A protein surface crowded with lysines and arginines poses an awkward problem: a binder has to strip water from charged groups and offer something in return. The site here, on a KH domain-containing protein from Verrucomicrobiales, mixed those residues with glutamates and a few hydrophobic side chains, spread over helices and strands.

The target sequence was: METITAQLKDFIQYIALQFIKDPKMAELRIGHSGDNKVNFRLVLSQPDVATLIGRQGFTASTIRSLAKSAAEREGVKVNLRIHSHEEERQYTASLEAKAME

The starting antibody Fv was: VH: QVQLVQSGAEVKKPGSSVKVSCKASGGIFRFEFFSWVRQAPGQGLEWMGGISPLENMINYAQKFQGRVTITADESTSTAYMELSSLRSEDTAVYYCARSEDPDYYYYFDVWGKGTTVTVSS VL: QSVLTQPPSVSAAPGQKVTISCSGSSSIMRNGYVSWYQQLPGTAPKLLIYDDNKRASGIPDRFSGSKSGTSATLGITGLQTGDEADYYCGTSGDSGTPTYVFGGGTKLTVL

The predicted pose of the binder on its target:
């Protein structure tokens, strides 16, 4: 688990740096759910989010496919969300609201 | 709490198109994944495709590639499915369904009630 | 032909247990999570089980799921006449293609 998480962290960071213009605003948040799932949230400036997602989500989908293929060999499931800071605040707020239900 | 309200039944001629809507409420539309699933009379469920509104990520089942167009309007929290070049075999109930997780580990925890599309001459 | 194979029908008496199988190729079942759906006559499908073995909100514990290799199983104990429905498995395919597939469905009759 921890080895593949570290490898995927490095992979996601490396790829993001090839596309983004404002690395000072970039954050990568890592969580776990259940026994075998790693949740990545890459938080970027709004223009960098648009760039990394790409046309119709193609770039983001490609990154996810590669990460999932690599994790599959270790029996690990992976998701990756790409948010602006405002979207991350909205997302975090929605999780808190859902937990209070 | 999360609800999906679909547009009403449609009767169409072969060769025409149909566009079905699915209005979401009670959730955060932009962070979710919305799919279309059809069911012909007496048949099983068939996934047609889906969309992540935030990423504008659209995935289609191979069978429907080229005939189906799935879109989303974040301002109205509404997903759409348009099926063109209709044939009698397209007579079915068309469901919209939602997943919280856009990352390919889909499970559809909320379903619309379905829209009956009848294709007849 | 459905990519996920389910028996077309199963039956059992009230109070008994039944299992419904769902099998597919390793390319579809590997790293995918299996979900199970109940469709009562004339209604939309309803999620029962997600992530192979987790019950959806409000689903009683007499419904259970498991997966081993390329086969998944839905178990229903304490059968009730209201359980008479069609049951579908589904999965998101392999990690390289973000698609979804359903099994062909199983009609459960409670006699």
């Amino acid at each position: 688990m921890e080895t593949i998480t570290a490898q995927l962290k490095d992979f996601i960071q490396y790829i993001a740096l090839q596309f983004i213009k404002d690395p000072k605003m970039a954050e990568l948040r890592i969580g776990h759910s259940g026994d075998n799932k790693v949740n990545f949230r890459l938080v970027l400036s709004q223009p960098d989010v648009a760039t990394l997602i790409g046309r119709q989500g193609f770039t983001a989908s490609t990154i996810r496919s590669l990460a999932k293929s690599a994790a599959e060999r270790e029996g690990v499931k992976v998701n990756l969300r790409i948010h602006s800071h405002e979207e991350e605040r909205q997302y975090t707020a929605s999780l808190e609201a859902k937990a209070m239900e | 709490q999360v609800q999906l309200v679909q547009s009403g039944a449609e009767v169409k001629k072969p060769g025409s198109s149909v566009k079905v809507s699915c209005k979401a409420s009670g959730g955060i539309f932009r962070f979710e994944f919305f799919s279309w699933v059809r069911q012909a009379p007496g048949q099983g469920l068939e996934w047609m495709g889906g969309i992540s509104p935030l990423e504008n990520m659209i995935n289609y089942a191979q069978k429907f590639q080229g005939r189906v167009t799935i879109t989303a309007d974040e301002s109205t929290s509404t997903a759409y499915m348009e099926l063109s070049s209709l044939r009698s075999e397209d007579t079915a109930v068309y469901y919209c369904a939602r997943s919280e997780d856009p990352d390919y580990y889909y499970y559809f925890d909320v379903w619309g009630k379905g829209t009956t599309v009848t294709v007849s001459s | 032909q459905s990519v996920l194979t389910q028996p077309p029908s199963v039956s059992a008496a009230p109070g008994q247990k039944v299992t419904i199988s769902c099998s597919g190729s390793s390319s579809i079942m590997r790293n995918g999570y299996v979900s199970w759906y109940q469709q009562l006559p004339g209604t939309a499908p309803k999620l029962l089980i997600y992530d192979d073995n987790k019950r959806a909100s409000g689903i009683p514990d007499r419904f259970s799921g498991s997966k081993s290799g390329t086969s998944a199983t839905l178990g229903i104990t304490g059968l009730q006449t209201g359980d008479e429905a069609d049951y579908y498995c589904g999965t998101s395919g392999d990690s390289g293609t973000p698609t979804y597939v359903f099994g062909g469905g199983t009609k459960l009759t409670v006699l």

Every structure and outcome I describe came from a structural model, so treat them as plausible predictions that no measurement has checked. Numbering runs sequentially along each chain. HC and LC mark the binder's heavy and light chains, and unprefixed residues belong to the target. Each step began from the best design so far, the baseline.

## Step 1: HC Glu55Gly and HC Tyr104Asn

HC Glu55 touched Ile53 and formed a salt bridge with Arg64, while HC Tyr104 hydrogen-bonded to Ser61 and lay against Arg64 and Lys68. Relative to the baseline, the edits sharply lowered predicted affinity. The variant could not be placed reliably. Losing charge and aromatic surface probably hurt, though I cannot divide the blame.

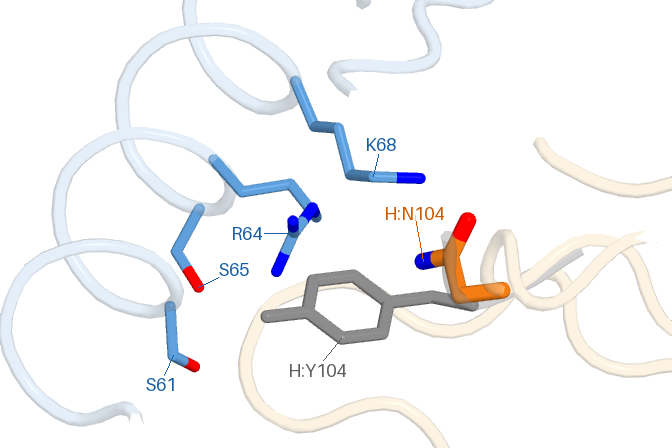
HC Tyr104Asn is shown with the old side chain gray, the new one orange, and target Ser61, Arg64, Ser65 and Lys68 blue. These views use one predicted model apiece and draw its polar contacts as dashes; only those that persist from model to model count as bonds in the text.

## Step 2: LC Arg30His

LC Arg30 made a salt bridge with Glu72. With histidine there, the binder's modelled hold was essentially unchanged, and the baseline stayed. Histidine found no lasting contact, suggesting that this bridge had contributed little.

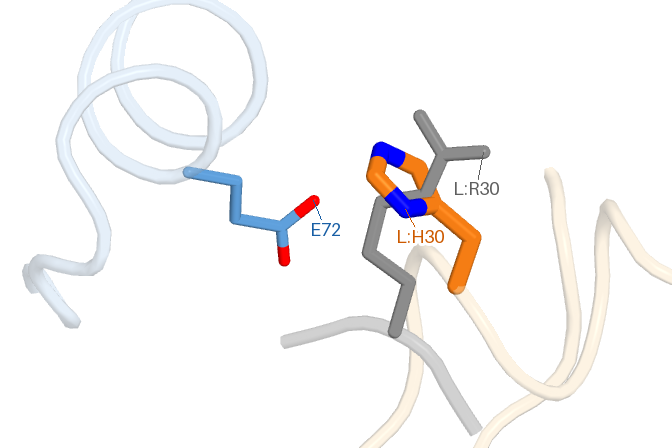
LC Arg30His is shown with target Glu72.

## Step 3: HC Phe31Gln

In CDR-H1, HC Phe31 nestled among His83, Glu87, Gln90 and Tyr91, its backbone hydrogen-bonded to Arg81. As I read the prediction, glutamine was a loss for binding. No dependable pose emerged, but a flexible amide was probably a poor substitute for a broad, nonpolar ring.

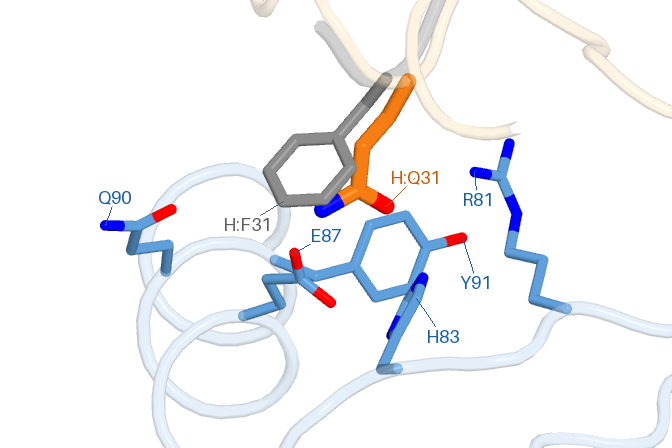
HC Phe31Gln is laid onto the earlier pose, beside target Arg81, His83, Glu87, Gln90 and Tyr91.

## Step 4: HC Ser99Gly

HC Ser99 sat at the base of CDR-H3, without a stable target contact. Glycine raised predicted affinity above the baseline and was kept. It made no contact either, but HC Tyr104 gained a hydrogen bond to the Ser65 backbone, and HC Asp103 came away from Asn79. Glycine permits unusual backbone angles, which may have let the loop settle more comfortably.

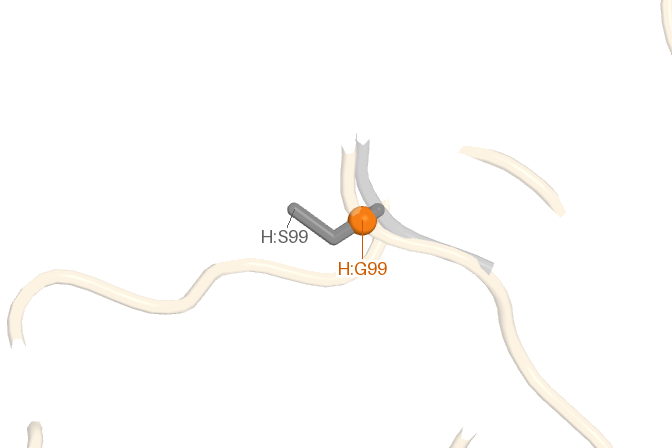
HC Ser99Gly is shown with no target residue close enough to draw.

## Step 5: HC Arg30Pro and LC Ile28Leu

HC Arg30 paired with Glu87 and hydrogen-bonded to Gln90, whereas LC Ile28 had no regular partner on the target. With these edits the computed hold tightened, and both entered the baseline. Neither new residue engaged the target. However, HC Ile28 reached Tyr91 and HC Asp101 hydrogen-bonded to Asn79, while HC Tyr104 lost its bond to Ser65. Proline may have stiffened CDR-H1 usefully, but it was never tested alone.

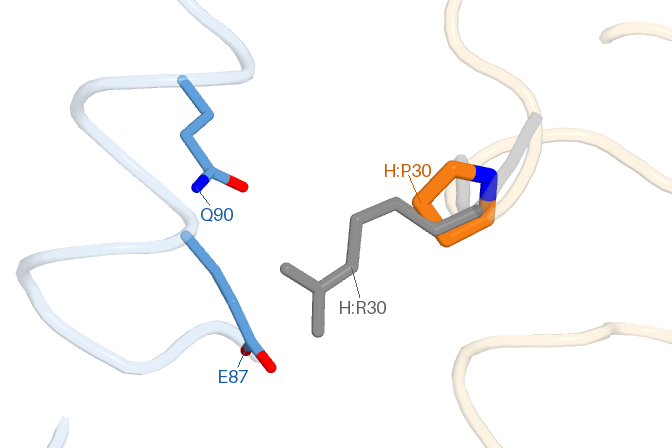
HC Arg30Pro appears beside target Glu87 and Gln90.

## Step 6: HC Tyr104Phe and HC Tyr105Phe

These edits removed the hydroxyls from neighbouring CDR-H3 rings. HC Tyr104 bonded to Ser61 and leaned on Arg64 and Lys68; HC Tyr105 touched Lys68 and Lys77. To my eye, this was a large predicted loss for binding. HC Phe104 lay against Arg64, Lys68 and Asn79 without bonding to Ser61, HC Phe105 disengaged, and HC Glu100 lost its backbone bond to Arg81. One or both hydroxyls may have helped position the loop.

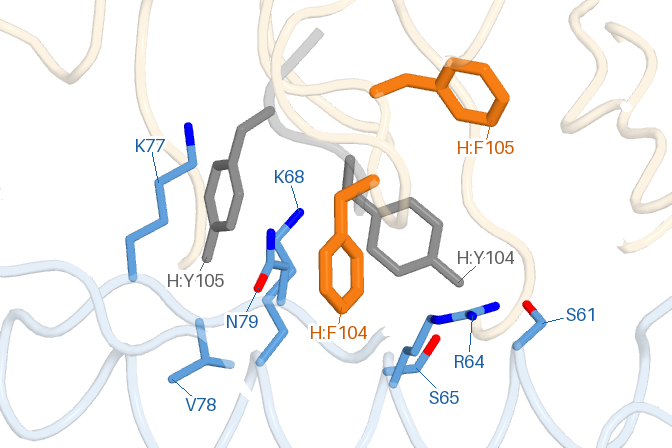
HC Tyr104Phe and HC Tyr105Phe appear with target residues including Ser61, Arg64, Lys68, Lys77 and Asn79.

## Step 7: HC Phe31Val

Valine replaced the ring that spanned His83, Glu87, Gln90 and Tyr91. Against the baseline, it lowered predicted affinity. It kept the backbone bond to Arg81 but packed only against Tyr91, and the binder shifted, rearranging contacts in CDR-H1 and CDR-H2. Hydrophobicity alone apparently could not replace the ring's size and shape.

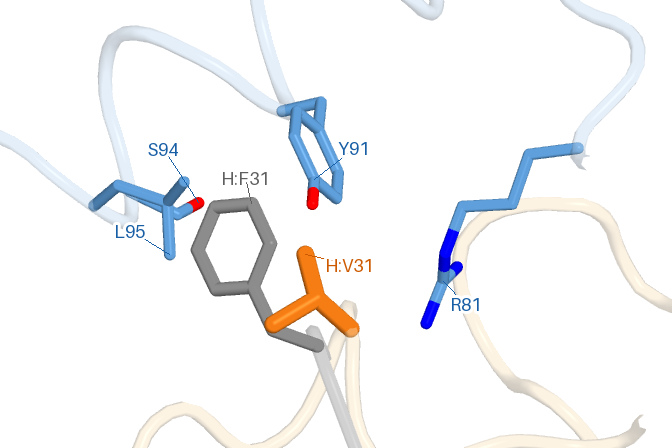
HC Phe31Val is shown with the old binder laid onto the new pose, near target Arg81, Tyr91, Ser94 and Leu95.

## Step 8: HC Glu55Asp and HC Ile58Val

Both edits shortened CDR-H2 side chains. HC Glu55 reached Ile53 and Arg64, while HC Ile58 grazed Gln56. The modelled hold loosened. Aspartate still touched Ile53 but lost the Arg64 salt bridge, and valine made no persistent contact. The acid may have needed its full length, although the second edit could also have mattered.

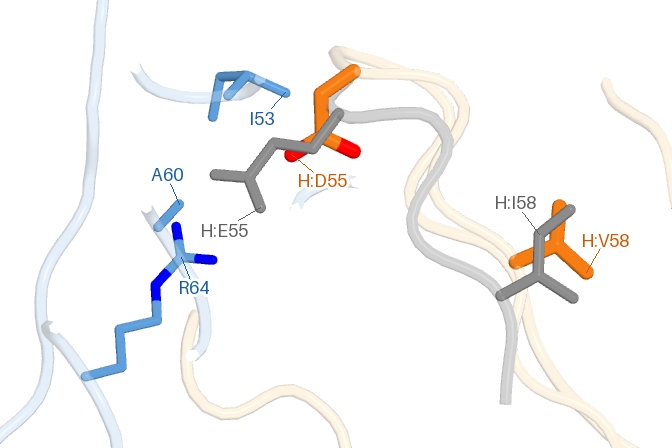
HC Glu55Asp and HC Ile58Val appear with target Ile53, Ala60 and Arg64.

## Step 9: HC Phe33Leu

HC Phe33, in CDR-H1, had no sustained contact with the target. The way I see it, leucine was a large predicted gain for binding, and it joined the baseline. It too stayed off the target, while HC Pro102 picked up Asn79 and HC Glu100 lost its backbone bond to Arg81. Those changes hardly explain the gain; better packing within the antibody is one guess.

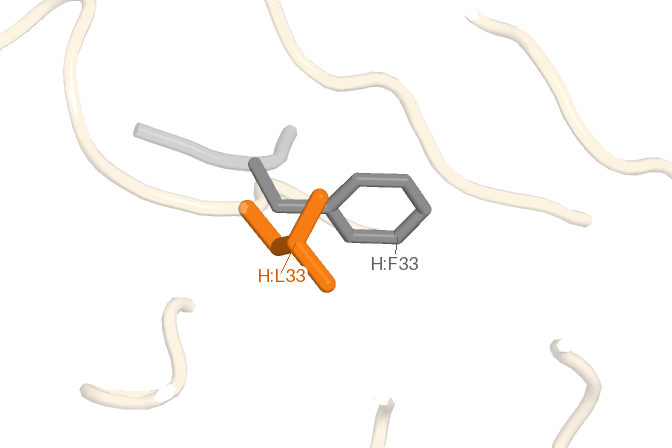
HC Phe33Leu is shown with no target residue within drawing range.

## Step 10: LC Leu28Ile and LC Asn31Pro

In CDR-L1, LC Leu28, which lacked a target partner, reverted to isoleucine, and proline replaced LC Asn31, which only brushed Glu72. Together they raised predicted affinity over the baseline and were carried forward. LC Pro31 rested against Glu72, while LC Ile28 remained uninvolved. A snugger, more rigid loop is plausible, but the credit belongs to the pair.

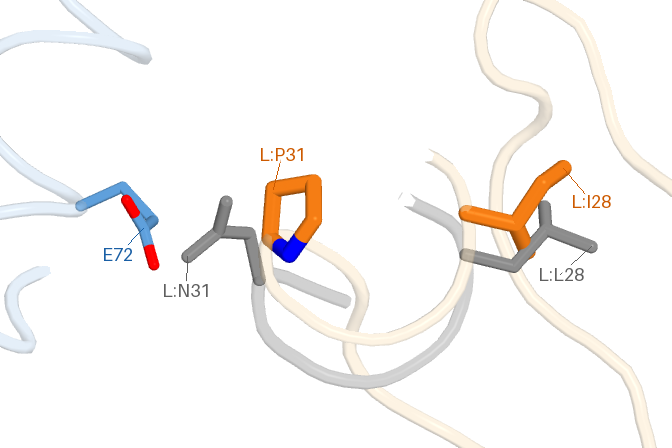
LC Asn31Pro and LC Leu28Ile are shown with target Glu72.

## Step 11: HC Leu54Arg and HC Asp101Glu

HC Leu54 lay against Glu87, and HC Asp101 formed a salt bridge with Lys37. With longer side chains at both sites, the computed hold loosened. Those contacts survived, with arginine adding a hydrogen bond to Gln90 and glutamate one to Asn79. Elsewhere, HC Glu55 traded Ile53 for Arg81, LC Pro31 left Glu72, and LC Lys54 lost its bridge to Asp35. The new polar contacts perhaps failed to repay those losses and the cost of shedding water.

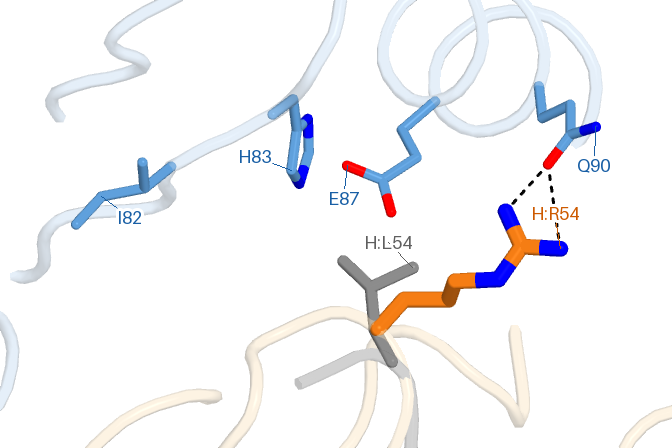
HC Leu54Arg appears beside target Ile82, His83, Glu87 and Gln90.

## Step 12: LC Asp51Leu

LC Asp51, in CDR-L2, formed a salt bridge with Lys77. I read leucine as a severe loss for predicted binding. The pose became uncertain, so I can only infer that a greasy side chain left the lysine's charge without its partner.

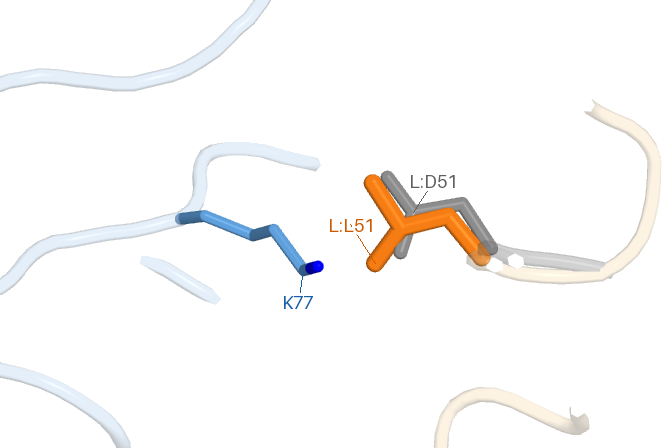
LC Asp51Leu is laid onto the earlier pose, next to target Lys77.

## Step 13: HC Phe31Arg and HC Asp103Ile

HC Phe31 still occupied its patch around Tyr91. HC Asp103 by now bridged to Arg64 and Lys68, touched Asn79 and hydrogen-bonded to the Leu80 backbone. The edits dropped predicted affinity far below the baseline. Arginine reached Tyr91, Ser94 and Leu95 and kept the backbone bond to Arg81, but brought positive charge close to it. Isoleucine touched only Arg64. Repulsion and lost charge pairing could both have contributed.

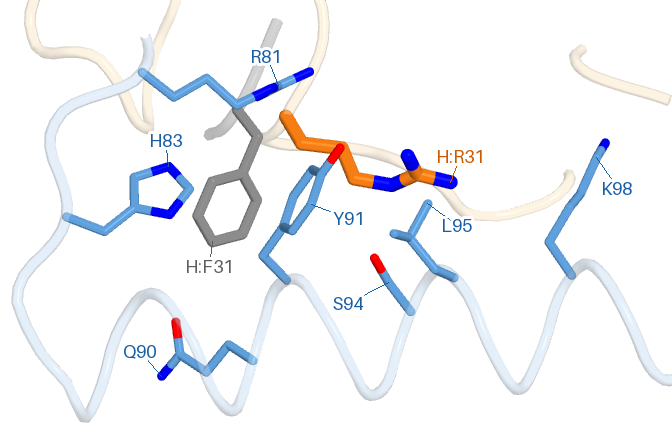
HC Phe31Arg appears with target residues including Arg81, Tyr91, Ser94 and Leu95.

## Step 14: HC Asp103Trp and HC Tyr104Ile

HC Asp103 held its polar network around Arg64, Lys68 and Leu80, while HC Tyr104 now simply rested on Lys68. With these edits, the modelled hold loosened greatly. Tryptophan lay across Ser61, Arg64 and Ser65, and isoleucine still met Lys68. Bulk seemingly could not replace the acid's interactions, though the missing tyrosine may share the blame.

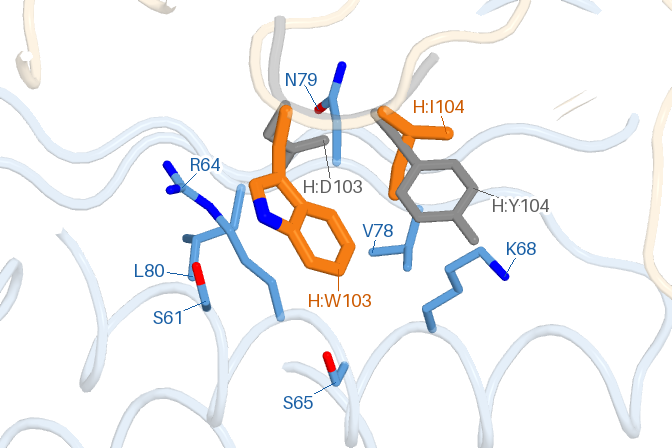
HC Asp103Trp and HC Tyr104Ile appear with target residues including Ser61, Arg64, Ser65, Lys68 and Leu80.

## Step 15: HC Tyr107Gly

HC Tyr107, further along CDR-H3, just skimmed Lys77. In my reading, glycine was a major predicted loss for binding. It made no stable contact, HC Pro102 left Asn79, and HC Glu100 regained its backbone bond to Arg81. Such modest changes explain little, so I suspect the ring had supported the loop's shape.

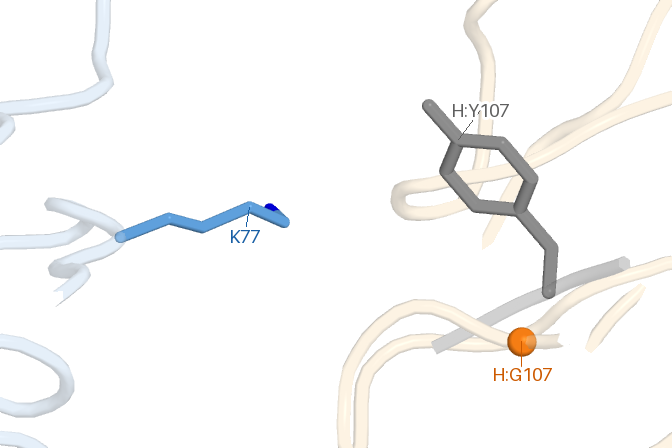
HC Tyr107Gly is shown with target Lys77.

## Step 16: HC Asp101Thr

Neutral threonine replaced the CDR-H3 aspartate that paired with Lys37. Compared with the baseline, predicted affinity fell steeply. Threonine only grazed Lys37, and HC Asp103 lost its bridge to Lys68. New contacts, including a bridge from HC Glu32 to Arg81, did not compensate. The charge probably both held Lys37 and helped seat the loop.

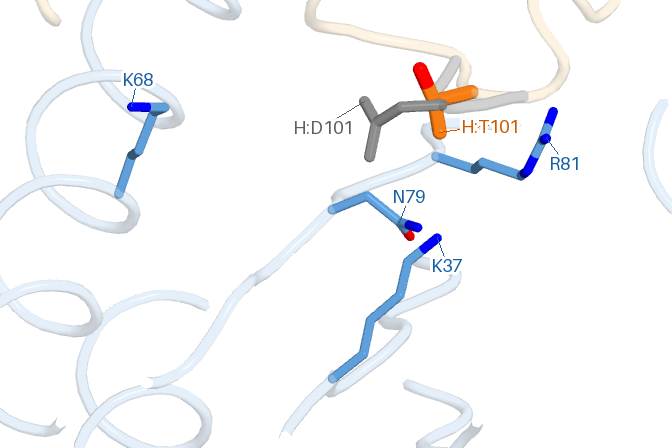
HC Asp101Thr appears with target Lys37, Lys68, Asn79 and Arg81.

## The design and its lessons

The best design came from step 10 and was predicted to bind far better than the start. It carried HC Arg30Pro, HC Phe33Leu, HC Ser99Gly and LC Asn31Pro.

Its sequence was: VH: QVQLVQSGAEVKKPGSSVKVSCKASGGIFPFELFSWVRQAPGQGLEWMGGISPLENMINYAQKFQGRVTITADESTSTAYMELSSLRSEDTAVYYCARGEDPDYYYYFDVWGKGTTVTVSS VL: QSVLTQPPSVSAAPGQKVTISCSGSSSIMRPGYVSWYQQLPGTAPKLLIYDDNKRASGIPDRFSGSKSGTSATLGITGLQTGDEADYYCGTSGDSGTPTYVFGGGTKLTVL

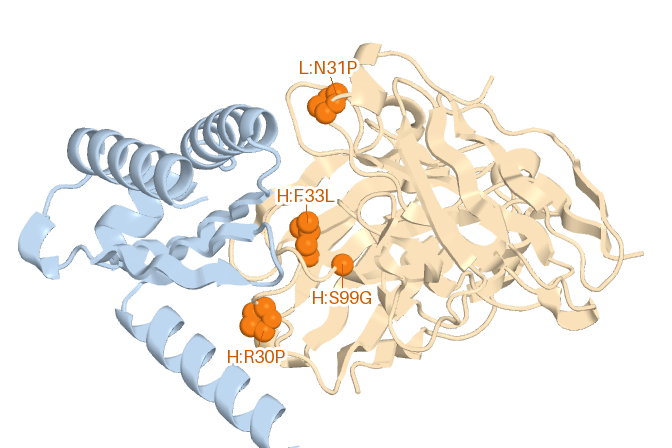
The final complex is shown with the target pale blue, the binder pale orange, and side chains that differ from the start as orange spheres.

So what did this target want? The predictions favored acids facing its basic residues. Single edits made that case for HC Asp101 opposite Lys37 and LC Asp51 opposite Lys77. Paired edits suggested the same for HC Asp103 at Arg64 and Lys68, and for the full reach of HC Glu55 toward Arg64. The predictions also favored the aromatic HC Phe31 against His83 and Tyr91, and tyrosines in CDR-H3, at HC 107 and at one or both of HC 104 and HC 105.

Around those anchors, they favored edits that probably adjusted loop shape: leucine at HC 33, glycine at HC 99 and, within paired edits, prolines at HC 30 and LC 31. They argued against neutralizing the anchoring acids, shrinking the anchoring rings, placing positive charge beside Arg81, or assuming that an extra hydrogen bond would mean a tighter complex.